Scientist: What surface does this nanobody cover on its target, a DUF3168 domain-containing protein from Pectobacterium? Numbering runs sequentially along each chain, with no antibody scheme.

The target is: MTETDIYPLISDLANGHVYPYIIPLNSEGEPAISPPWIVFSFVSQPSADVLCGPAETTSSVQFDVYAKTIAQAREISNEVIAALLPLAPGNQMLTHGHDSDTGLYRTTAELQFID

The starting binder is: AVQLQASGGGFVQPGGSLRLSCAASGFTIDYLAMGWFRQAPGKEREFVSAIKGFIDTTYYADSVKGRFTISRDNSKNTVYLQMNSLRAEDTATYYCARSEGGAEDQVRSPSSVDVWGQGTQVTVSS

The two are predicted to dock like this:
Amino acid sequence: MTETDIYPLISDLANGHVYPYIIPLNSEGEPAISPPWIVFSFVSQPSADVLCGPAETTSSVQFDVYAKTIAQAREISNEVIAALLPLAPGNQMLTHGHDSDTGLYRTTAELQFID
Amino acid sequence: AVQLQASGGGFVQPGGSLRLSCAASGFTIDYLAMGWFRQAPGKEREFVSAIKGFIDTTYYADSVKGRFTISRDNSKNTVYLQMNSLRAEDTATYYCARSEGGAEDQVRSPSSVDVWGQGTQVTVSS
């Protein structure tokens, strides 16, 4: 599983502001887009050994939703989870916070996928 | 300053081809929602095509599907519109645009554009 399996399912969420790892930056190093946005990252991809055949891979993918309100961040995170249901995600964890550097609220969803 | 410079227009016969270019300055186009609109005399500016995102997701007006192809070259900070099988109804001023939003309904809407380029004239006539 790679970024190309995830992006098409969520690409219209958060006003279409969906990017792997880092948002677009302008020439001054500041965000080139307005909130809300989603950043997603593959944070681990362990492979389990099997007696025969291809090894099973578990992907842990983190989805960081940034928004001006916590309600919007939570709503968009729920939309992300709903959009990814066709991939049968397991073991979800949500955390919420406020990023003092950006002044934005953040909801982080970490989902596991087996392929 | 943020600018978009469209070029490549001209006079062409029906069935001919043109390639429009849109060079961006003051920002990088990487993964942003970029597009083309056109305006014929006496008509409203209308959506032609858009490209966005990590995987280049493309959109086309129904009237141009199969004839026009949008692409971009991030190393040249430039968006292209290849126009094939041109028809008289394609005659218009073509505008390059950056959309603030990247959802499909936003990229199709002139009201979501936050940067307009200068127009380039395309004239299709026998």

Colleague: It covers a helix near the target's N-terminus, a short strand and neighbouring loops. All structures here, and all effects on binding, are computed rather than measured.

In the binder's CDR1, Y31 and L32 rest on target Y19 and P24. In CDR2, F54 and I55 cover the patch around target Y7, while K52 forms a salt bridge with target D12 and a hydrogen bond to the backbone of target S11. CDR3 hydrogen-bonds to target N15, H17 and S34.

Scientist: What happens when the binder takes the swaps Y31I, K52N and E100H together?

Colleague: That mutant is predicted to bind far more weakly, with no reliable placement on the target. Asparagine lacks the reach and charge for lysine's salt bridge to target D12. But the side chains meeting target Y19 and S34 change too, so no single swap can take the blame.

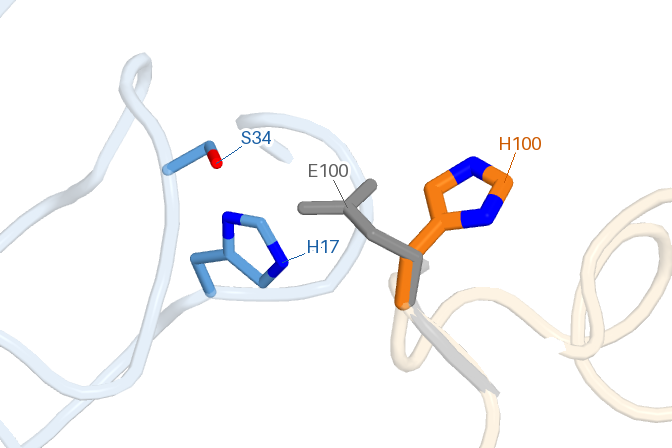
Binder swap E100H is laid onto the earlier pose near target H17 and S34, with the old side chain gray, the new one orange and target residues blue. Only one of the repeated predictions is pictured each time, with dashes for its possible hydrogen bonds; some don't hold up in repeat predictions, and the text doesn't count them.

Scientist: What about G102N with Q106L, in CDR3?

Colleague: Computed binding goes down sharply. Originally, binder G102 makes a backbone-to-backbone hydrogen bond with target N15, and binder Q106 leans on the same residue. The mutant's position is uncertain, so crowding at 102 and the loss of a polar partner for N15 are only possibilities.

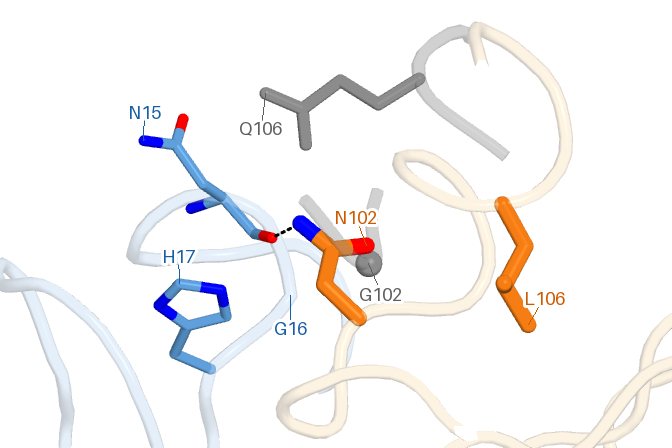
Binder swaps G102N and Q106L appear beside target N15, G16 and H17.

Scientist: And G102A alone?

Colleague: The modelled interface improves, and this becomes the working design, on which further mutants are built. Alanine keeps the backbone bond to target N15 and sets its methyl group against target G16. Hydrogen bonds also appear from binder E100 to the backbone of target S34, and from the backbone of binder E104 to target D12. The methyl probably fills a small gap and steadies the loop.

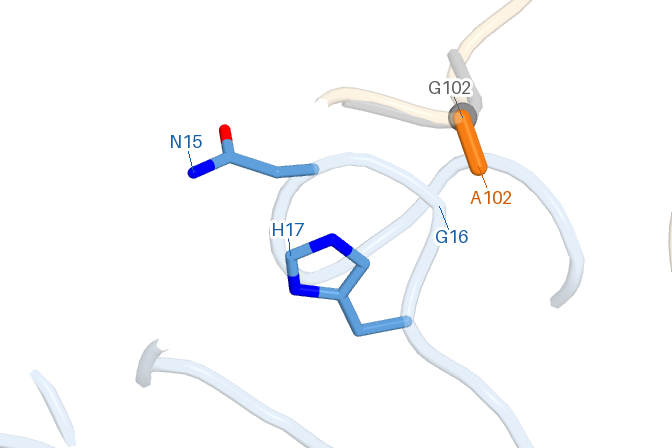
Binder swap G102A is shown with target N15, G16 and H17.

Scientist: How do Y31N and L32T fare in CDR1?

Colleague: The pair underperforms the working design in silico. Binder N31 still lies against target Y19, but T32 loses leucine's contact with target P24. A shorter, more polar side chain may cover that proline poorly, and an added hydrogen bond from binder E100 to target H17 doesn't compensate.

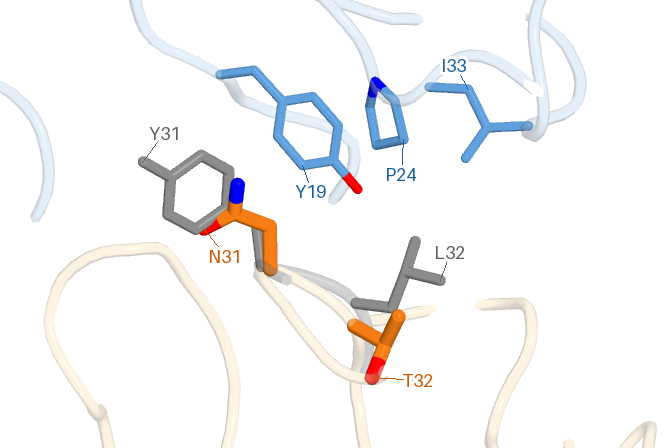
Binder swaps Y31N and L32T are drawn with target Y19, P24 and I33.

Scientist: What does G53W do in CDR2?

Colleague: The modelled interaction gets weaker. Glycine only grazes target Y7, whereas tryptophan makes a backbone hydrogen bond to it and lies against target Y19 and P20. Binder Y31 and F54 gain contacts too. These gains don't explain the result, though fitting such a large ring may strain the loop.

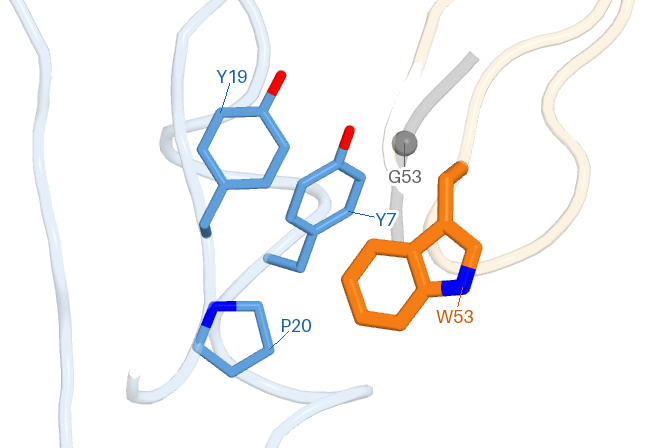
Binder swap G53W is shown among target Y7, Y19 and P20.

Scientist: Suppose I55F in CDR2 comes with S112G in CDR3?

Colleague: This mutant is predicted to bind more tightly, and both swaps enter the working design. Isoleucine touches target T4, Y7 and P8, while phenylalanine spans target E3, T4, Y7 and P20, taking over E3 and Y7 from binder F54. A broad ring seems suited to bridging helix and strand. Binder position 112 has no lasting contact either way, though an indirect effect is possible.

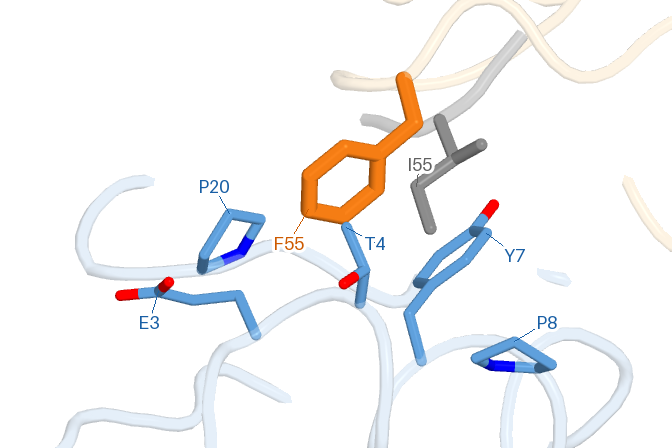
Binder swap I55F appears with target E3, T4, Y7, P8 and P20.

Scientist: What if F55L follows?

Colleague: Computed binding goes down, so F55 stays. Leucine returns to target T4, Y7 and P8, as isoleucine had it, and binder F54 resumes its old contacts. Because binder G112 is retained, this isolates position 55. Hydrophobic character alone seems insufficient, and the ring's reach or flat shape probably matters.

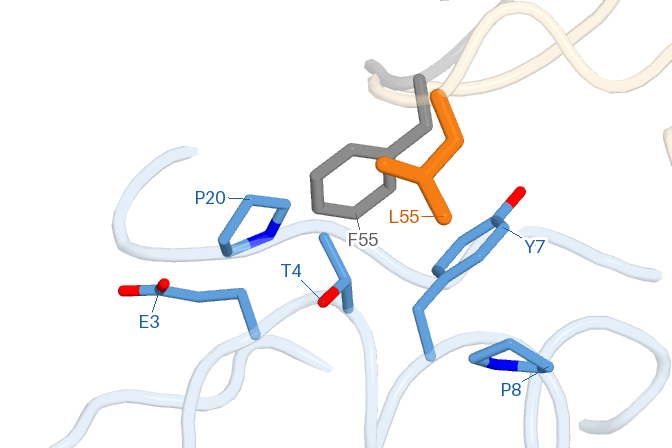
Binder swap F55L is drawn beside target E3, T4, Y7, P8 and P20.

Scientist: How about K52F, in the same loop?

Colleague: The modelled interface deteriorates severely, leaving no dependable binding arrangement. Phenylalanine can supply neither lysine's salt bridge to target D12 nor its hydrogen bond to the target S11 backbone. As a lone swap, it suggests that these polar links anchor the binder.

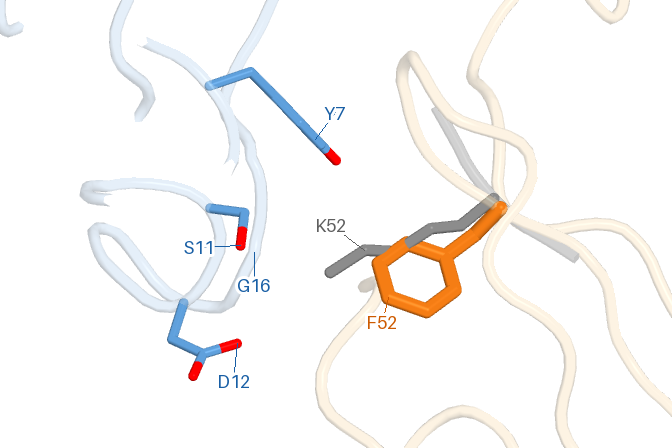
Binder swap K52F is shown near target Y7, S11, D12 and G16.

Scientist: And E100Y in CDR3?

Colleague: Predicted binding is much weaker. Tyrosine keeps the backbone hydrogen bond to target H17, so the contacts don't account for the drop. The ring's bulk or the lost negative charge could be responsible.

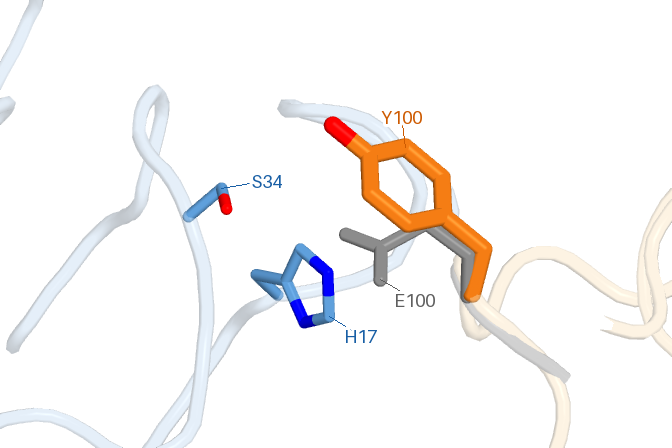
Binder swap E100Y appears beside target H17 and S34.

Scientist: What comes of combining T28I and Y31S in CDR1 with Q106T in CDR3?

Colleague: The combination outperforms the working design in silico and replaces it. Binder I28 reaches target N26 and S27, where threonine had no stable contact. Binder S31 touches target Y19 and P24, as tyrosine does by this stage, and adds a backbone hydrogen bond to Y19, perhaps because a small side chain lets the loop approach.

Binder T106 gives up a faint touch on target N15, while binder E100 gains hydrogen bonds to target H17 and the S34 backbone. The credit can't be divided among the three swaps.

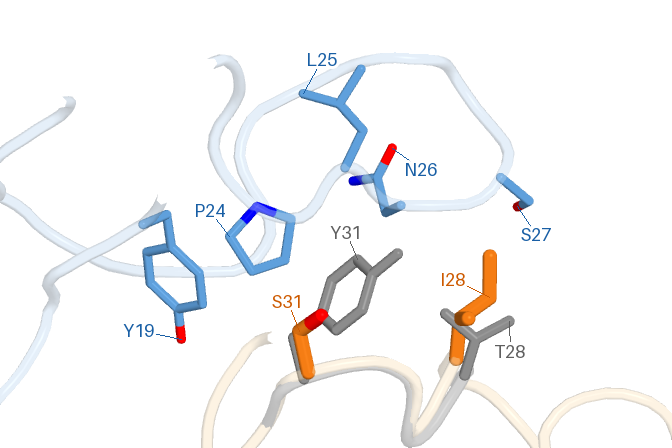
Binder swaps Y31S and T28I are shown with target Y19, P24, N26 and S27.

Scientist: What does L32W do in CDR1?

Colleague: Computed binding falls steeply. Leucine sits against target P24, but with tryptophan the binder has no convincing placement. The ring is probably too large. Together with the earlier threonine mutant, this points to a medium-sized hydrophobic side chain here.

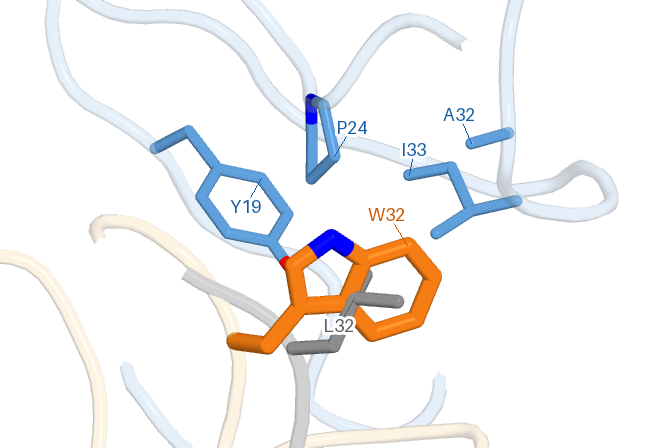
Binder swap L32W is drawn near target Y19, P24, A32 and I33.

Scientist: And S31N together with A103V in CDR3?

Colleague: The modelled interaction gets far weaker, and the new contacts can't be trusted. In the working design, binder S31 hydrogen-bonds through its backbone to target Y19, and binder A103 does so to target N15 while resting on target D12. Valine branches close to the backbone and might disturb that fit, but asparagine may contribute too.

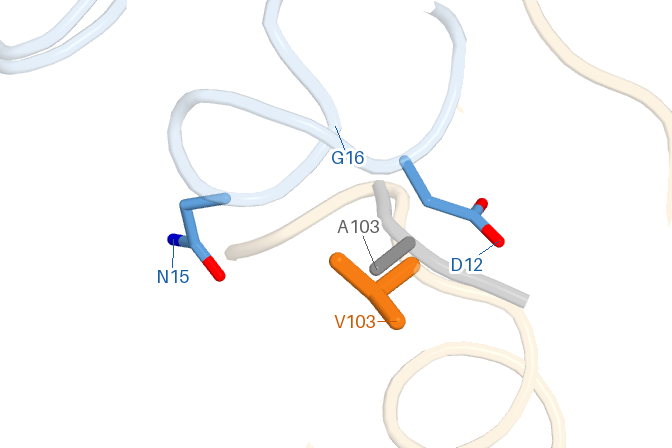
Binder swap A103V appears with target D12, N15 and G16.

Scientist: What about S31M, E100T and A103R?

Colleague: That mutant is predicted to bind more weakly. Binder M31 still touches target Y19 and P24 but loses the backbone bond. Binder T100 merely brushes target H17, without glutamate's bonds to H17 and S34. Binder R103 keeps the backbone bond to target N15 and lies against both it and target D12, though no salt bridge forms. The lost hydrogen bonds are a plausible cause, and position 103 evidently can accommodate a long side chain.

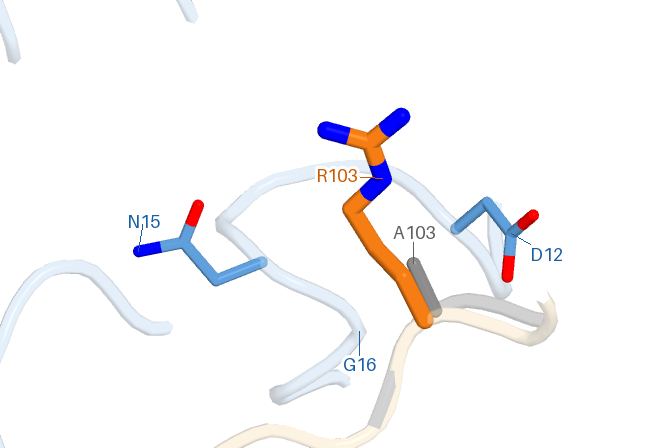
Binder swap A103R is shown beside target D12, N15 and G16.

Scientist: How does D30L in CDR1 do alongside K52Y?

Colleague: It underperforms badly in silico, with no settled binding geometry. Binder D30 only skims target P24, whereas K52 holds target S11 and D12. Given K52F, losing lysine is the likelier cause, although D30L isn't tested separately.

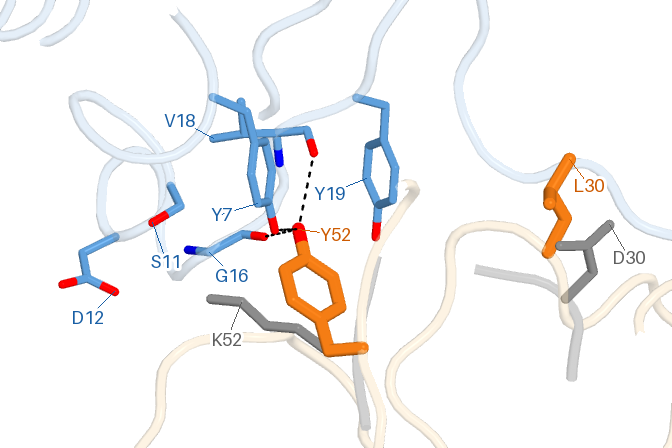
Binder swaps K52Y and D30L are drawn with target residues including Y7, S11, D12 and Y19.

Scientist: And G53F with F55R?

Colleague: The modelled interface deteriorates greatly, and the binder's placement becomes unclear. Arginine puts a flexible, charged chain where a ring covered target Y7 and P20, and nearby target E3 apparently offers no rescue. Phenylalanine adds bulk where glycine just grazed target Y7 and Y19. Either swap could hurt, judging from F55L and G53W.

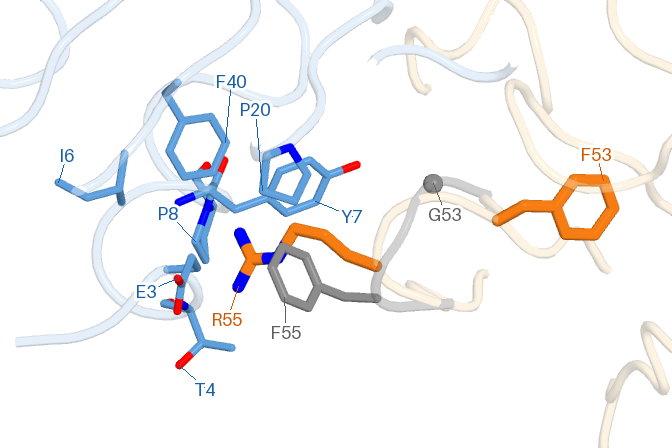
Binder swaps F55R and G53F are laid onto the earlier pose near target E3, T4, Y7 and P20.

Scientist: What does Y59N do in CDR2?

Colleague: Computed binding goes down. Tyrosine has only a glancing contact with target D12, and asparagine has no persistent one. Binder E100 also loses its side-chain bonds to target H17 and S34, so the tyrosine may support the interface indirectly.

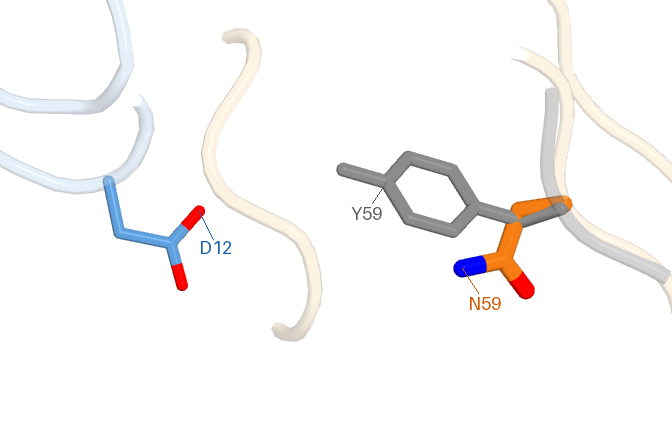
Binder swap Y59N appears near target D12.

Scientist: What happens with I28Y, K52L and A102H?

Colleague: The mutant is expected to bind far more weakly, and no trustworthy arrangement emerges. Leucine can't pair with target D12, histidine puts a ring where a methyl met target G16, and tyrosine replaces the side chain lying on target N26 and S27. Losing lysine might be enough, so this says little about the other two swaps.

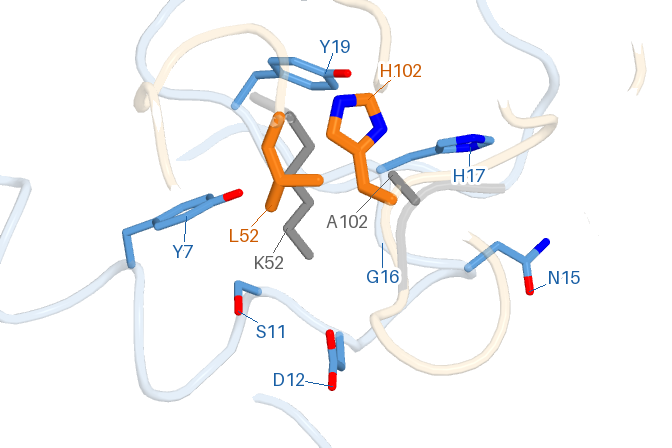
Binder swaps A102H and K52L are laid onto the earlier pose beside target S11, D12, N15 and G16.

Scientist: And I28T, L32F and E100R?

Colleague: The modelled interaction gets much weaker, again without a reliable placement. Threonine earlier made no lasting contact at binder position 28, phenylalanine adds bulk by target P24, and arginine reverses the charge facing target H17 and S34. The result agrees with L32W and E100Y but doesn't separate the causes.

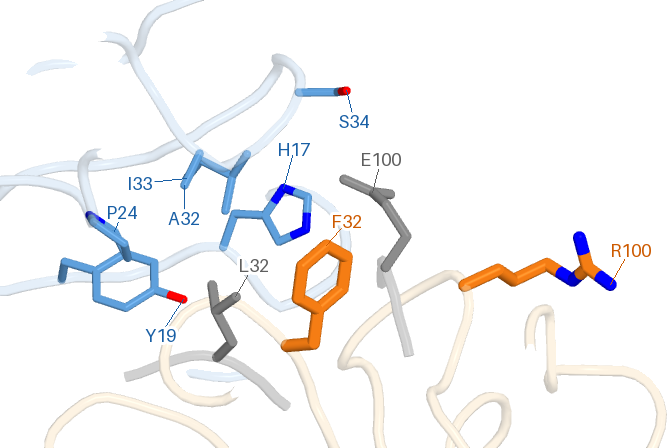
Binder swaps E100R and L32F are shown with target H17, Y19, P24 and S34.

Scientist: Which design comes out best overall?

Colleague: The working design carrying T28I, Y31S, I55F, G102A, Q106T and S112G. It is predicted to bind far more tightly than the starting binder, and its interface is modelled with confidence.

Its sequence is: AVQLQASGGGFVQPGGSLRLSCAASGFIIDSLAMGWFRQAPGKEREFVSAIKGFFDTTYYADSVKGRFTISRDNSKNTVYLQMNSLRAEDTATYYCARSEGAAEDTVRSPSGVDVWGQGTQVTVSS

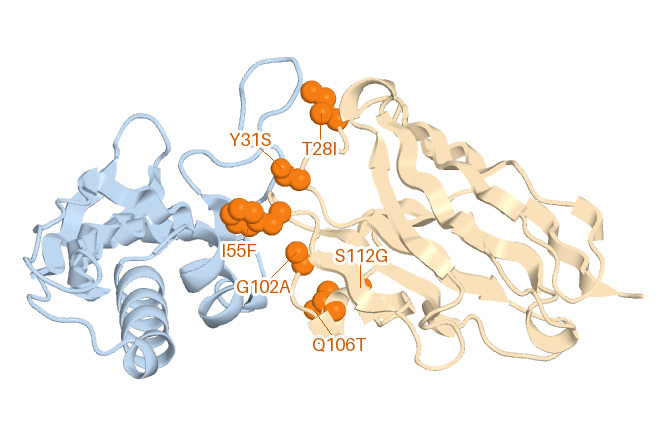
The whole final complex shows the target in pale blue and the binder in pale orange, with side chains that differ from the start as orange spheres.

Scientist: So what does this target want from a binder?

Colleague: Single swaps give the clearest guidance. The predictions favor lysine at binder position 52 for target S11 and D12, phenylalanine at 55 across target Y7 and P20, and leucine at 32 against target P24. In CDR3 they favor glutamate at 100 for target H17 and S34, and alanine at 102 against target G16.

Less certainly, because the evidence comes from combined swaps, they favor binder I28 by target N26 and S27, and small binder residues S31 and A103, whose backbones bond to target Y19 and N15. They also favor keeping binder G53 and Y59, despite their faint contacts. What they disfavor is removing the positive charge at binder position 52, trading the ring at 55 for an aliphatic chain, or putting large rings at 32, 53 or 100.